Biochemist: The target is a YkgJ family cysteine cluster protein: MEVVLDCLKIKCHKCCEETEMQLSKSDIKRIEKLGYKADEFSEVKDGVRVLKNVDGKCFFLKDGKCSIYESRPFGCRLYPVVWDVERKRAVVHDFCPLASSVSKITLKKVERALKKHILSIFDEL

The starting binder is: GPTVRELRQQLKTAELRRQAIEALERVLNGEDLEDVLAEVENALVALTVRAMHEYMEKHPGTFGHRNQ

All structures and binding outcomes here are computed predictions, not measurements.

Would the binder substitutions p.Asn67Trp and p.Gln68Ser be expected to raise or lower binding?

Structural biologist: Lower it, by the prediction. Trp67 rests against target His93 but loses Asn67's backbone hydrogen bond to it, and Ser68 finds no steady partner. The starting binder remains our template, the best design so far.

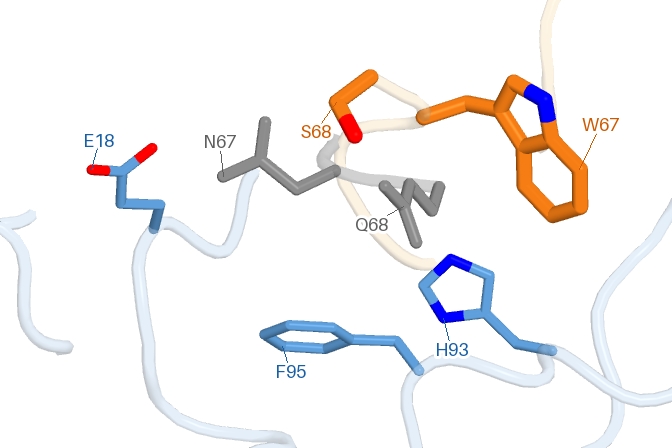
Substitutions p.Asn67Trp and p.Gln68Ser, with old side chains gray, new ones orange, and target Glu18, His93 and Phe95 blue. Dashes in these pictures mark polar contacts in a single prediction; the discussion ignores those that don't recur across predictions.

Biochemist: Is a variant with p.Asn29Tyr and p.Tyr55Asp expected to bind worse?

Structural biologist: Yes, far worse in the prediction, with no reliable pose. Asn29 normally hydrogen-bonds to target Lys115, while Tyr55 bonds to target Gln22 and lies against Asp46, Val48 and Phe122. Aspartate might repel Asp46, though either substitution could be responsible.

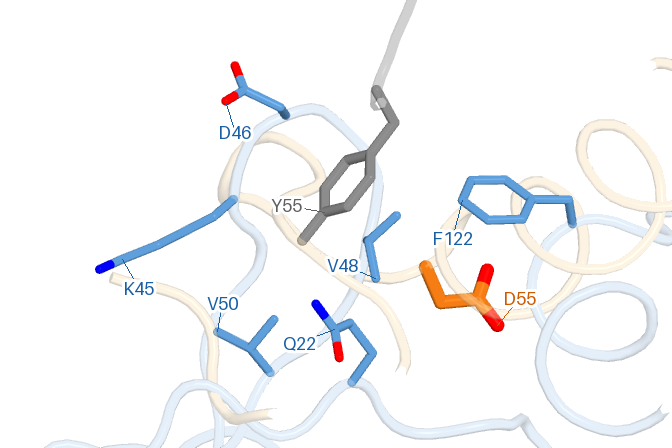
Substitution p.Tyr55Asp, overlaid on the template's pose, near target Gln22, Asp46 and Phe122.

Biochemist: Suppose p.Leu28Val and p.Tyr55Thr are introduced. What happens to binding?

Structural biologist: It is predicted to weaken greatly, and no dependable complex emerges. Leu28 sits against target Trp83, Lys115, Ile118 and Leu119. Both replacements are smaller and less suited to helices, so they may leave gaps.

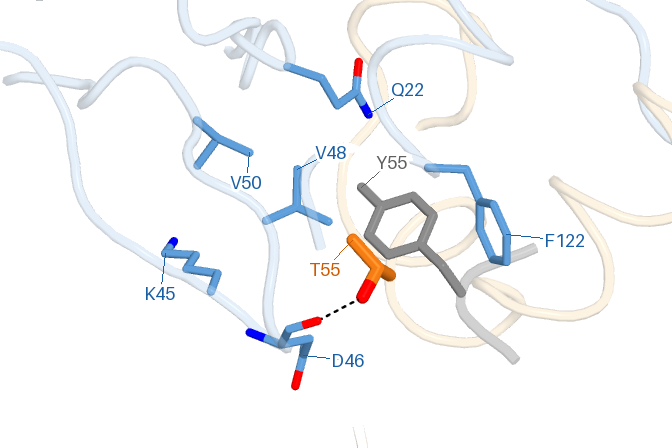
Substitution p.Tyr55Thr beside target Gln22, Val48 and Phe122.

Biochemist: Would swapping in p.Arg17Ala and p.Arg66Gln be an upgrade?

Structural biologist: No, a large predicted downgrade, with the pose uncertain. The template's Arg17 forms a salt bridge with target Asp123, and its Arg66 with target Glu20. Neutral replacements cannot keep those pairings, which may explain the drop.

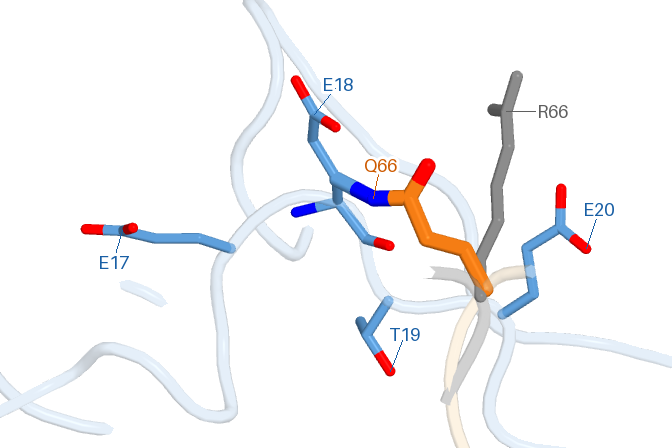
Substitution p.Arg66Gln beside target Glu17, Glu18, Thr19 and Glu20.

Biochemist: Are p.Leu24Lys and p.Tyr55Gln predicted to make the binder stickier?

Structural biologist: No, modelled binding is about the same, so the template stays. Lys24 trades packing against target Phe122 for hydrogen bonds to the backbone of Phe122 and Glu124. Gln55 loses the bond to target Gln22 but keeps tyrosine's packing partners. Gains and losses may cancel.

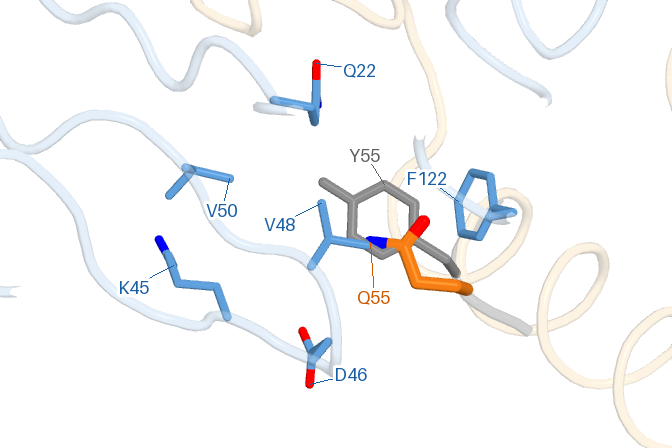
Substitution p.Tyr55Gln near target Asp46, Val48 and Phe122.

Biochemist: What is the expected outcome of p.Leu24Ser with p.Leu28Tyr?

Structural biologist: Little change in predicted binding. Ser24 lets go of target Phe122, and Tyr28 keeps target Trp83 while leaving Lys115, Ile118 and Leu119 for Lys88. New packing by binder Leu16, Ala20 and Ile21 may compensate.

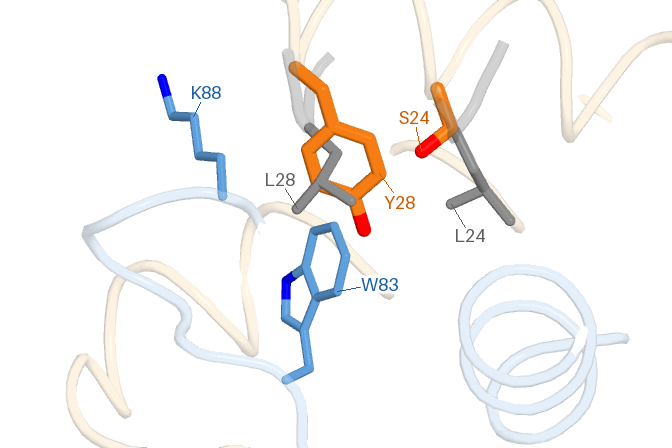
Substitutions p.Leu28Tyr and p.Leu24Ser near target Trp83 and Lys88, with the old binder overlaid on the new pose.

Biochemist: Relative to the template, would p.Thr13Ser and p.Phe63Gly be expected to raise or lower binding?

Structural biologist: Raise it, by the prediction, and this becomes the template. Loop position 13 has no steady contact either way. Gly63 gives up phenylalanine's packing against target Gln22, Trp83, Ile118, Ile121 and Phe122. However, the binder shifts, bringing its Thr3 onto target Asp46 and its Val4 onto target Phe122 and Leu125. That new foothold may explain the gain, which cannot be assigned to either substitution alone.

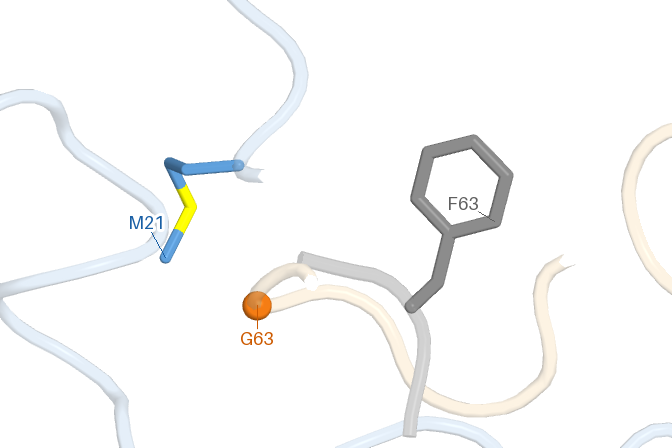
Substitution p.Phe63Gly near target Met21, with the old binder overlaid on the new pose.

Biochemist: Is a variant with p.Ile21Asn and p.Met56Arg expected to bind worse?

Structural biologist: Yes, it is predicted to be far worse. Ile21 covers target Leu119, Phe122 and Asp123, a patch asparagine only grazes. In a shifted pose, Arg56 hydrogen-bonds to target Gln22 but loses methionine's contacts with Trp83 and Val85. Polar replacements seem ill suited to these largely greasy surfaces.

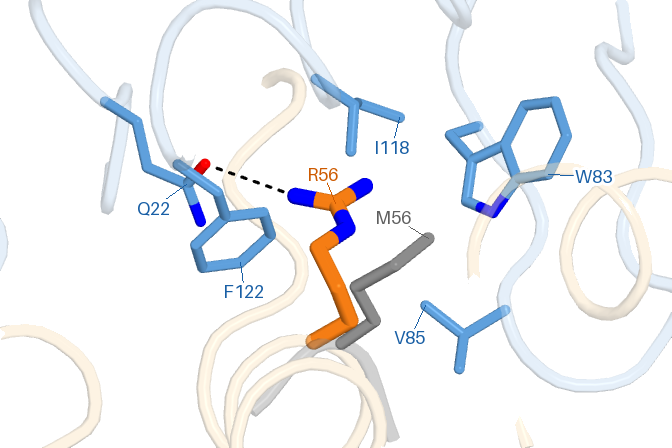
Substitution p.Met56Arg among target Gln22, Trp83, Val85 and Phe122.

Biochemist: Suppose this round brings p.Leu28Val and p.Glu31Asp. What happens?

Structural biologist: Predicted binding weakens sharply, with no trustworthy pose. Binder Glu31 only brushes target Lys88, so I suspect the shortening of the well-packed Leu28, though the pair cannot settle that.

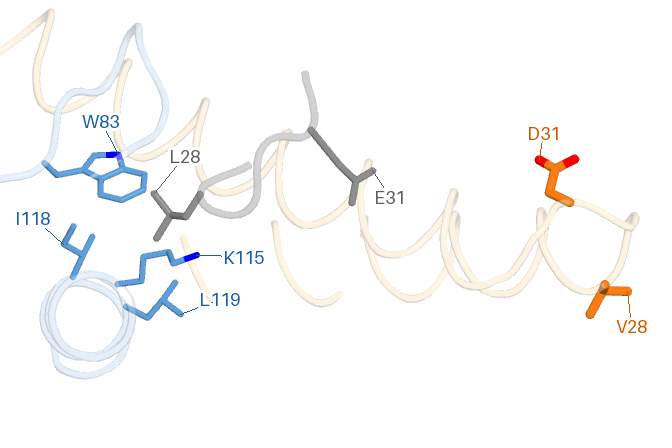
Substitutions p.Leu28Val and p.Glu31Asp, overlaid on the template's pose, near target Trp83 and Ile118.

Biochemist: Would p.Glu25Gln with p.Leu28His be an upgrade?

Structural biologist: No, a large modelled downgrade. Gln25 still touches target Leu119, but His28 keeps only target Trp83 and Ile118, losing Lys115 and Leu119. The more polar histidine may be a poor stand-in for leucine. Binder Val4, Arg5 and Arg8 also lose contacts.

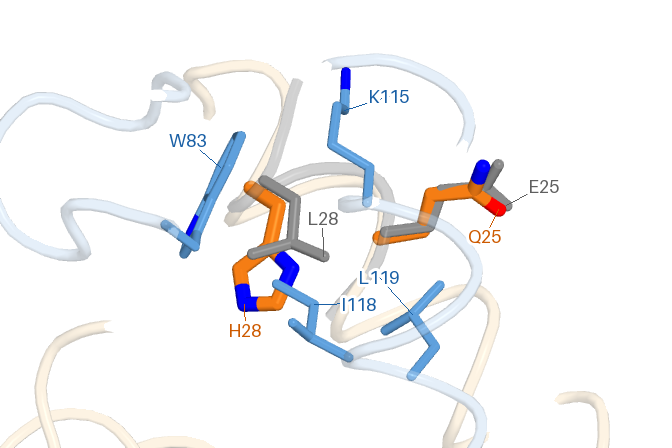
Substitutions p.Leu28His and p.Glu25Gln beside target Trp83, Lys115, Ile118 and Leu119.

Biochemist: Are p.Arg5Asn and p.Pro60Tyr expected to make it stickier?

Structural biologist: No, likely about the same. Asn5 stays against target Gly47 and Leu125 but drops the hydrogen bond to Gly47's backbone. Where proline only skims target Trp83, Tyr60 meets target Gln22 and Ile118, perhaps offsetting that loss.

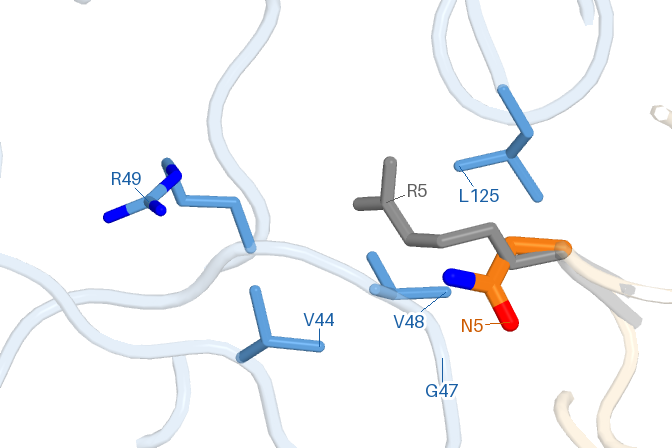
Substitution p.Arg5Asn near target Gly47 and Leu125.

Biochemist: What should we expect from p.Arg8Tyr and p.Ile21Glu?

Structural biologist: Binding is predicted to diminish. Tyr8 lies against target Phe122 and Asp123 but lacks arginine's bond to the Asp123 backbone. Glu21 loses most of isoleucine's packing, and its negative charge may be unwelcome near that target aspartate.

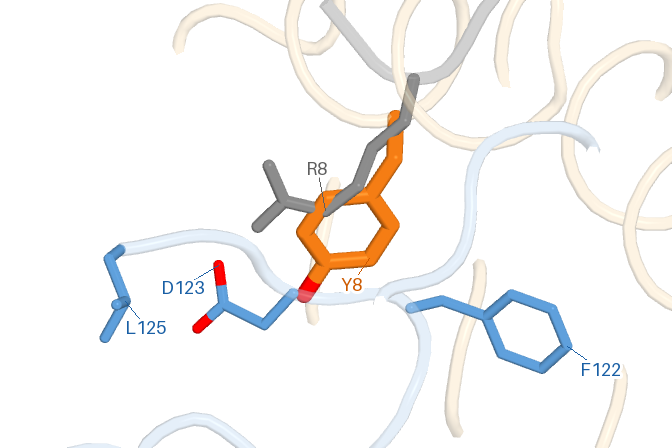
Substitution p.Arg8Tyr beside target Phe122, Asp123 and Leu125.

Biochemist: Are p.Gly30Met and p.Lys58Arg predicted to raise or lower binding?

Structural biologist: They are expected to lower it greatly, leaving the placement unresolved. Gly30 hardly reaches target Lys88, and arginine could in principle keep Lys58's salt bridge to target Asp46, so the contacts don't explain it. The binder's loop may need glycine's flexibility.

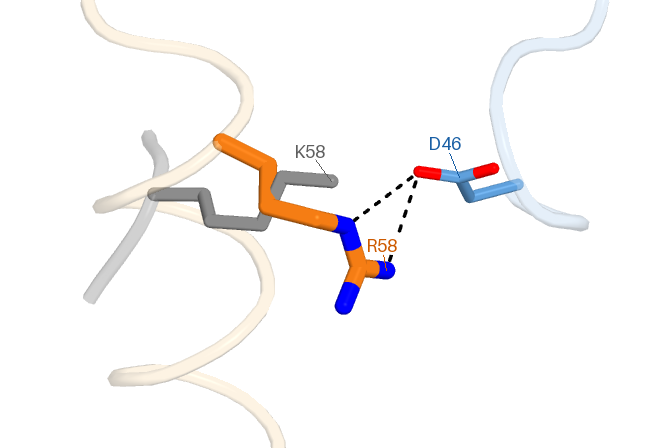
Substitution p.Lys58Arg beside target Asp46.

Biochemist: Is a variant with p.Arg8Met and p.Gly63Phe expected to bind worse?

Structural biologist: No, it is predicted to bind better, and becomes the template. Met8 keeps contact with target Leu125 while losing the bond to Asp123. The restored Phe63 settles against target Gln22, Trp83 and Ile118, plausibly covering surface that glycine cannot. Binder Arg17 also gains hydrogen bonds to the target backbone at Asp123 and Leu125. Either substitution could contribute.

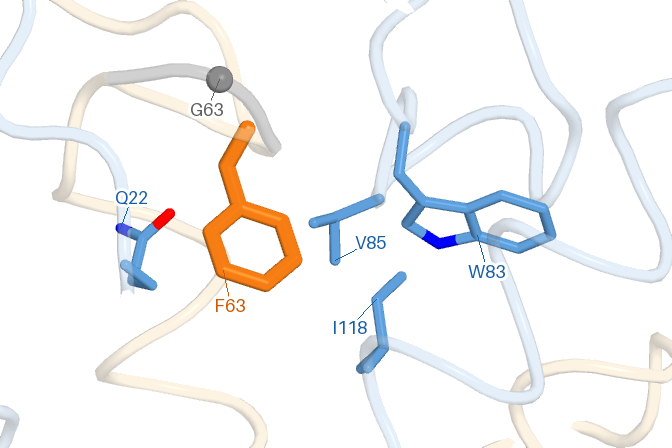
Substitution p.Gly63Phe near target Gln22, Trp83 and Ile118, with the old binder overlaid on the new pose.

Biochemist: Suppose p.Leu28Ala and p.Glu31Tyr go in. What happens?

Structural biologist: Computed binding weakens severely, and no convincing pose appears. Alanine is presumably too short to span target Trp83, Ile118 and Leu119 as leucine does, although the bulky tyrosine in the binder's loop could also interfere.

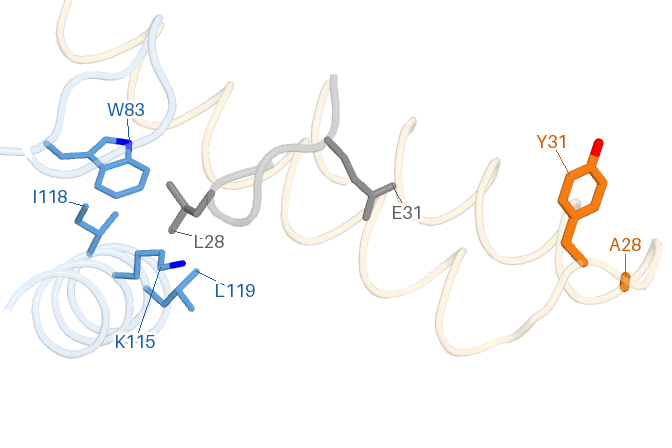
Substitutions p.Leu28Ala and p.Glu31Tyr, overlaid on the template's pose, near target Trp83 and Leu119.

Biochemist: Would swapping in p.Leu24Val and p.Met52Trp be an upgrade?

Structural biologist: No, more of a wash in the prediction. Val24 retains target Leu119 and Phe122. Trp52 extends beyond methionine's partner, target Phe122, to Ile118, Ile121 and Leu125. But binder Tyr55 and Met56 lose their hold on Phe122, so the ring may just redistribute packing.

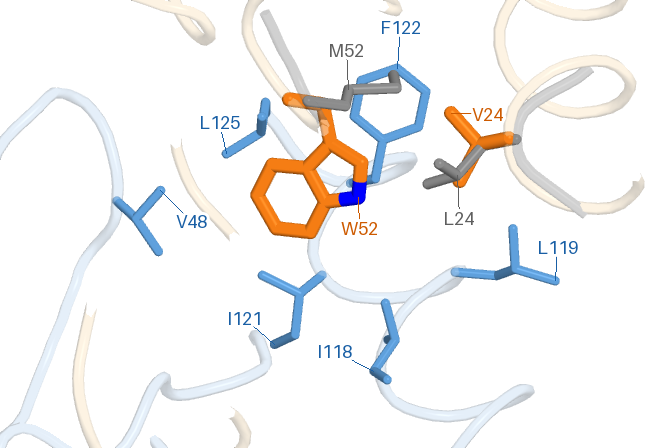
Substitutions p.Met52Trp and p.Leu24Val around target Ile118, Leu119 and Phe122.

Biochemist: Are p.Thr3Asn and p.Pro60Arg predicted to make it stickier?

Structural biologist: No, likely unchanged. Asn3 keeps target Asp46 but loses Gly47. Arg60 adds a backbone hydrogen bond to target Glu20, while binder Gly61 and Asn67 lose bonds, apparently an even exchange.

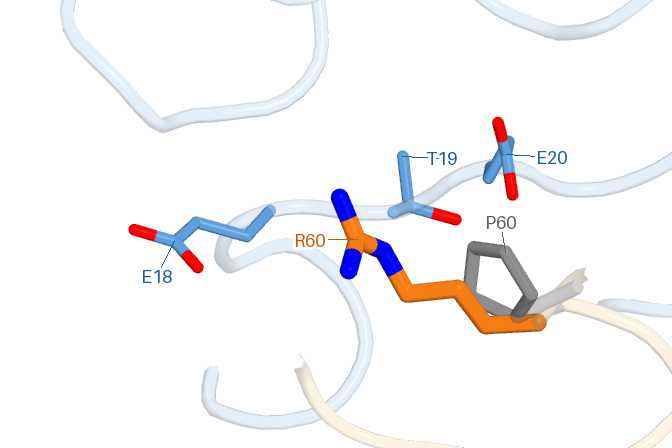
Substitution p.Pro60Arg near target Glu18, Thr19 and Glu20.

Biochemist: What is the expected outcome of p.Val4Tyr with p.Met52Gln?

Structural biologist: Predicted binding is much diminished, without a reliable pose. Both original residues lean on target Phe122, and Val4 also meets target Leu125. Tyrosine may crowd that patch, or glutamine may be too polar.

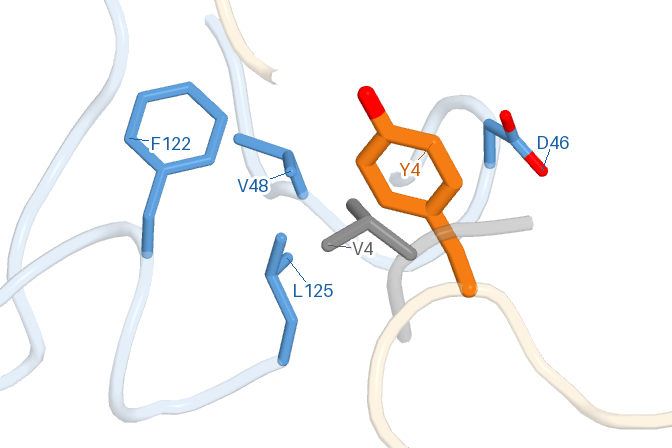
Substitution p.Val4Tyr near target Val48, Phe122 and Leu125.

Biochemist: Would p.Met8Leu and p.Pro60Ser be expected to raise or lower binding?

Structural biologist: Neither, most likely. Leu8 keeps target Leu125 and adds Phe122, and Ser60 gains hydrogen bonds to target Glu20. Contacts lost by binder Val4, Gly61 and Asn67 may balance those gains.

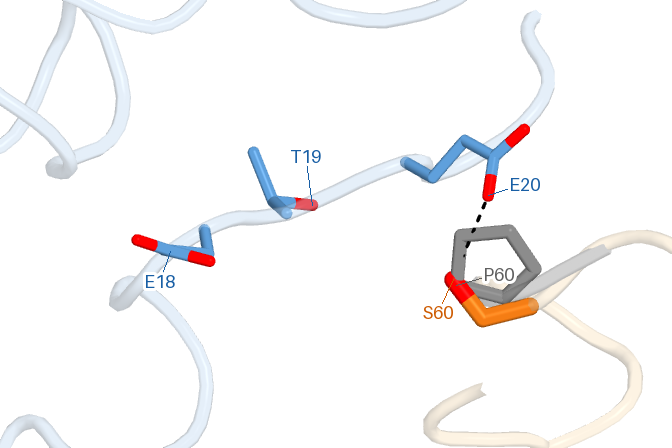
Substitution p.Pro60Ser beside target Glu18, Thr19 and Glu20.

Biochemist: Which design comes out best overall?

Structural biologist: The template carrying p.Arg8Met and p.Thr13Ser, with Phe63 removed and then restored. It is predicted to bind far better than the start, with a confidently modelled interface: GPTVRELMQQLKSAELRRQAIEALERVLNGEDLEDVLAEVENALVALTVRAMHEYMEKHPGTFGHRNQ

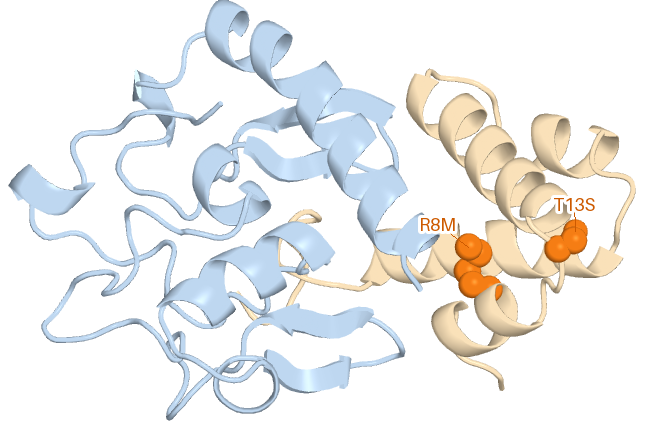
The final complex, with the target pale blue, the binder pale orange, and the side chains from p.Arg8Met and p.Thr13Ser as orange spheres.

Biochemist: So what does this target want from a binder?

Structural biologist: The predictions favor hydrophobic cover over target Trp83, Ile118, Leu119, Phe122 and Leu125. The binder supplies it through Val4 and Met8 in its first helix, Ile21, Leu24 and Leu28 in its second, Met52, Tyr55 and Met56 in its fourth, and Phe63 in its tail. Hydrogen bonds surround that core: binder Arg5 and Arg17 reach the target backbone, and binder Asn29, Tyr55 and His59 meet target Lys115, Gln22 and Asp46, respectively.

Binder positions 24 and 60 look tolerant, and position 8 suits methionine or leucine. Position 28 seems to need leucine or a large group like tyrosine, as variants with valine, alanine or histidine fare badly. The predictions also disfavor variants with polar residues at 21, aspartate or threonine at 55, or arginine at 56, and suggest caution in replacing Val4, Arg17 or Gly30. Because every round pairs substitutions, these preferences remain inferences. Extra bulk or hydrogen bonds bring little predicted benefit when other contacts are lost in exchange.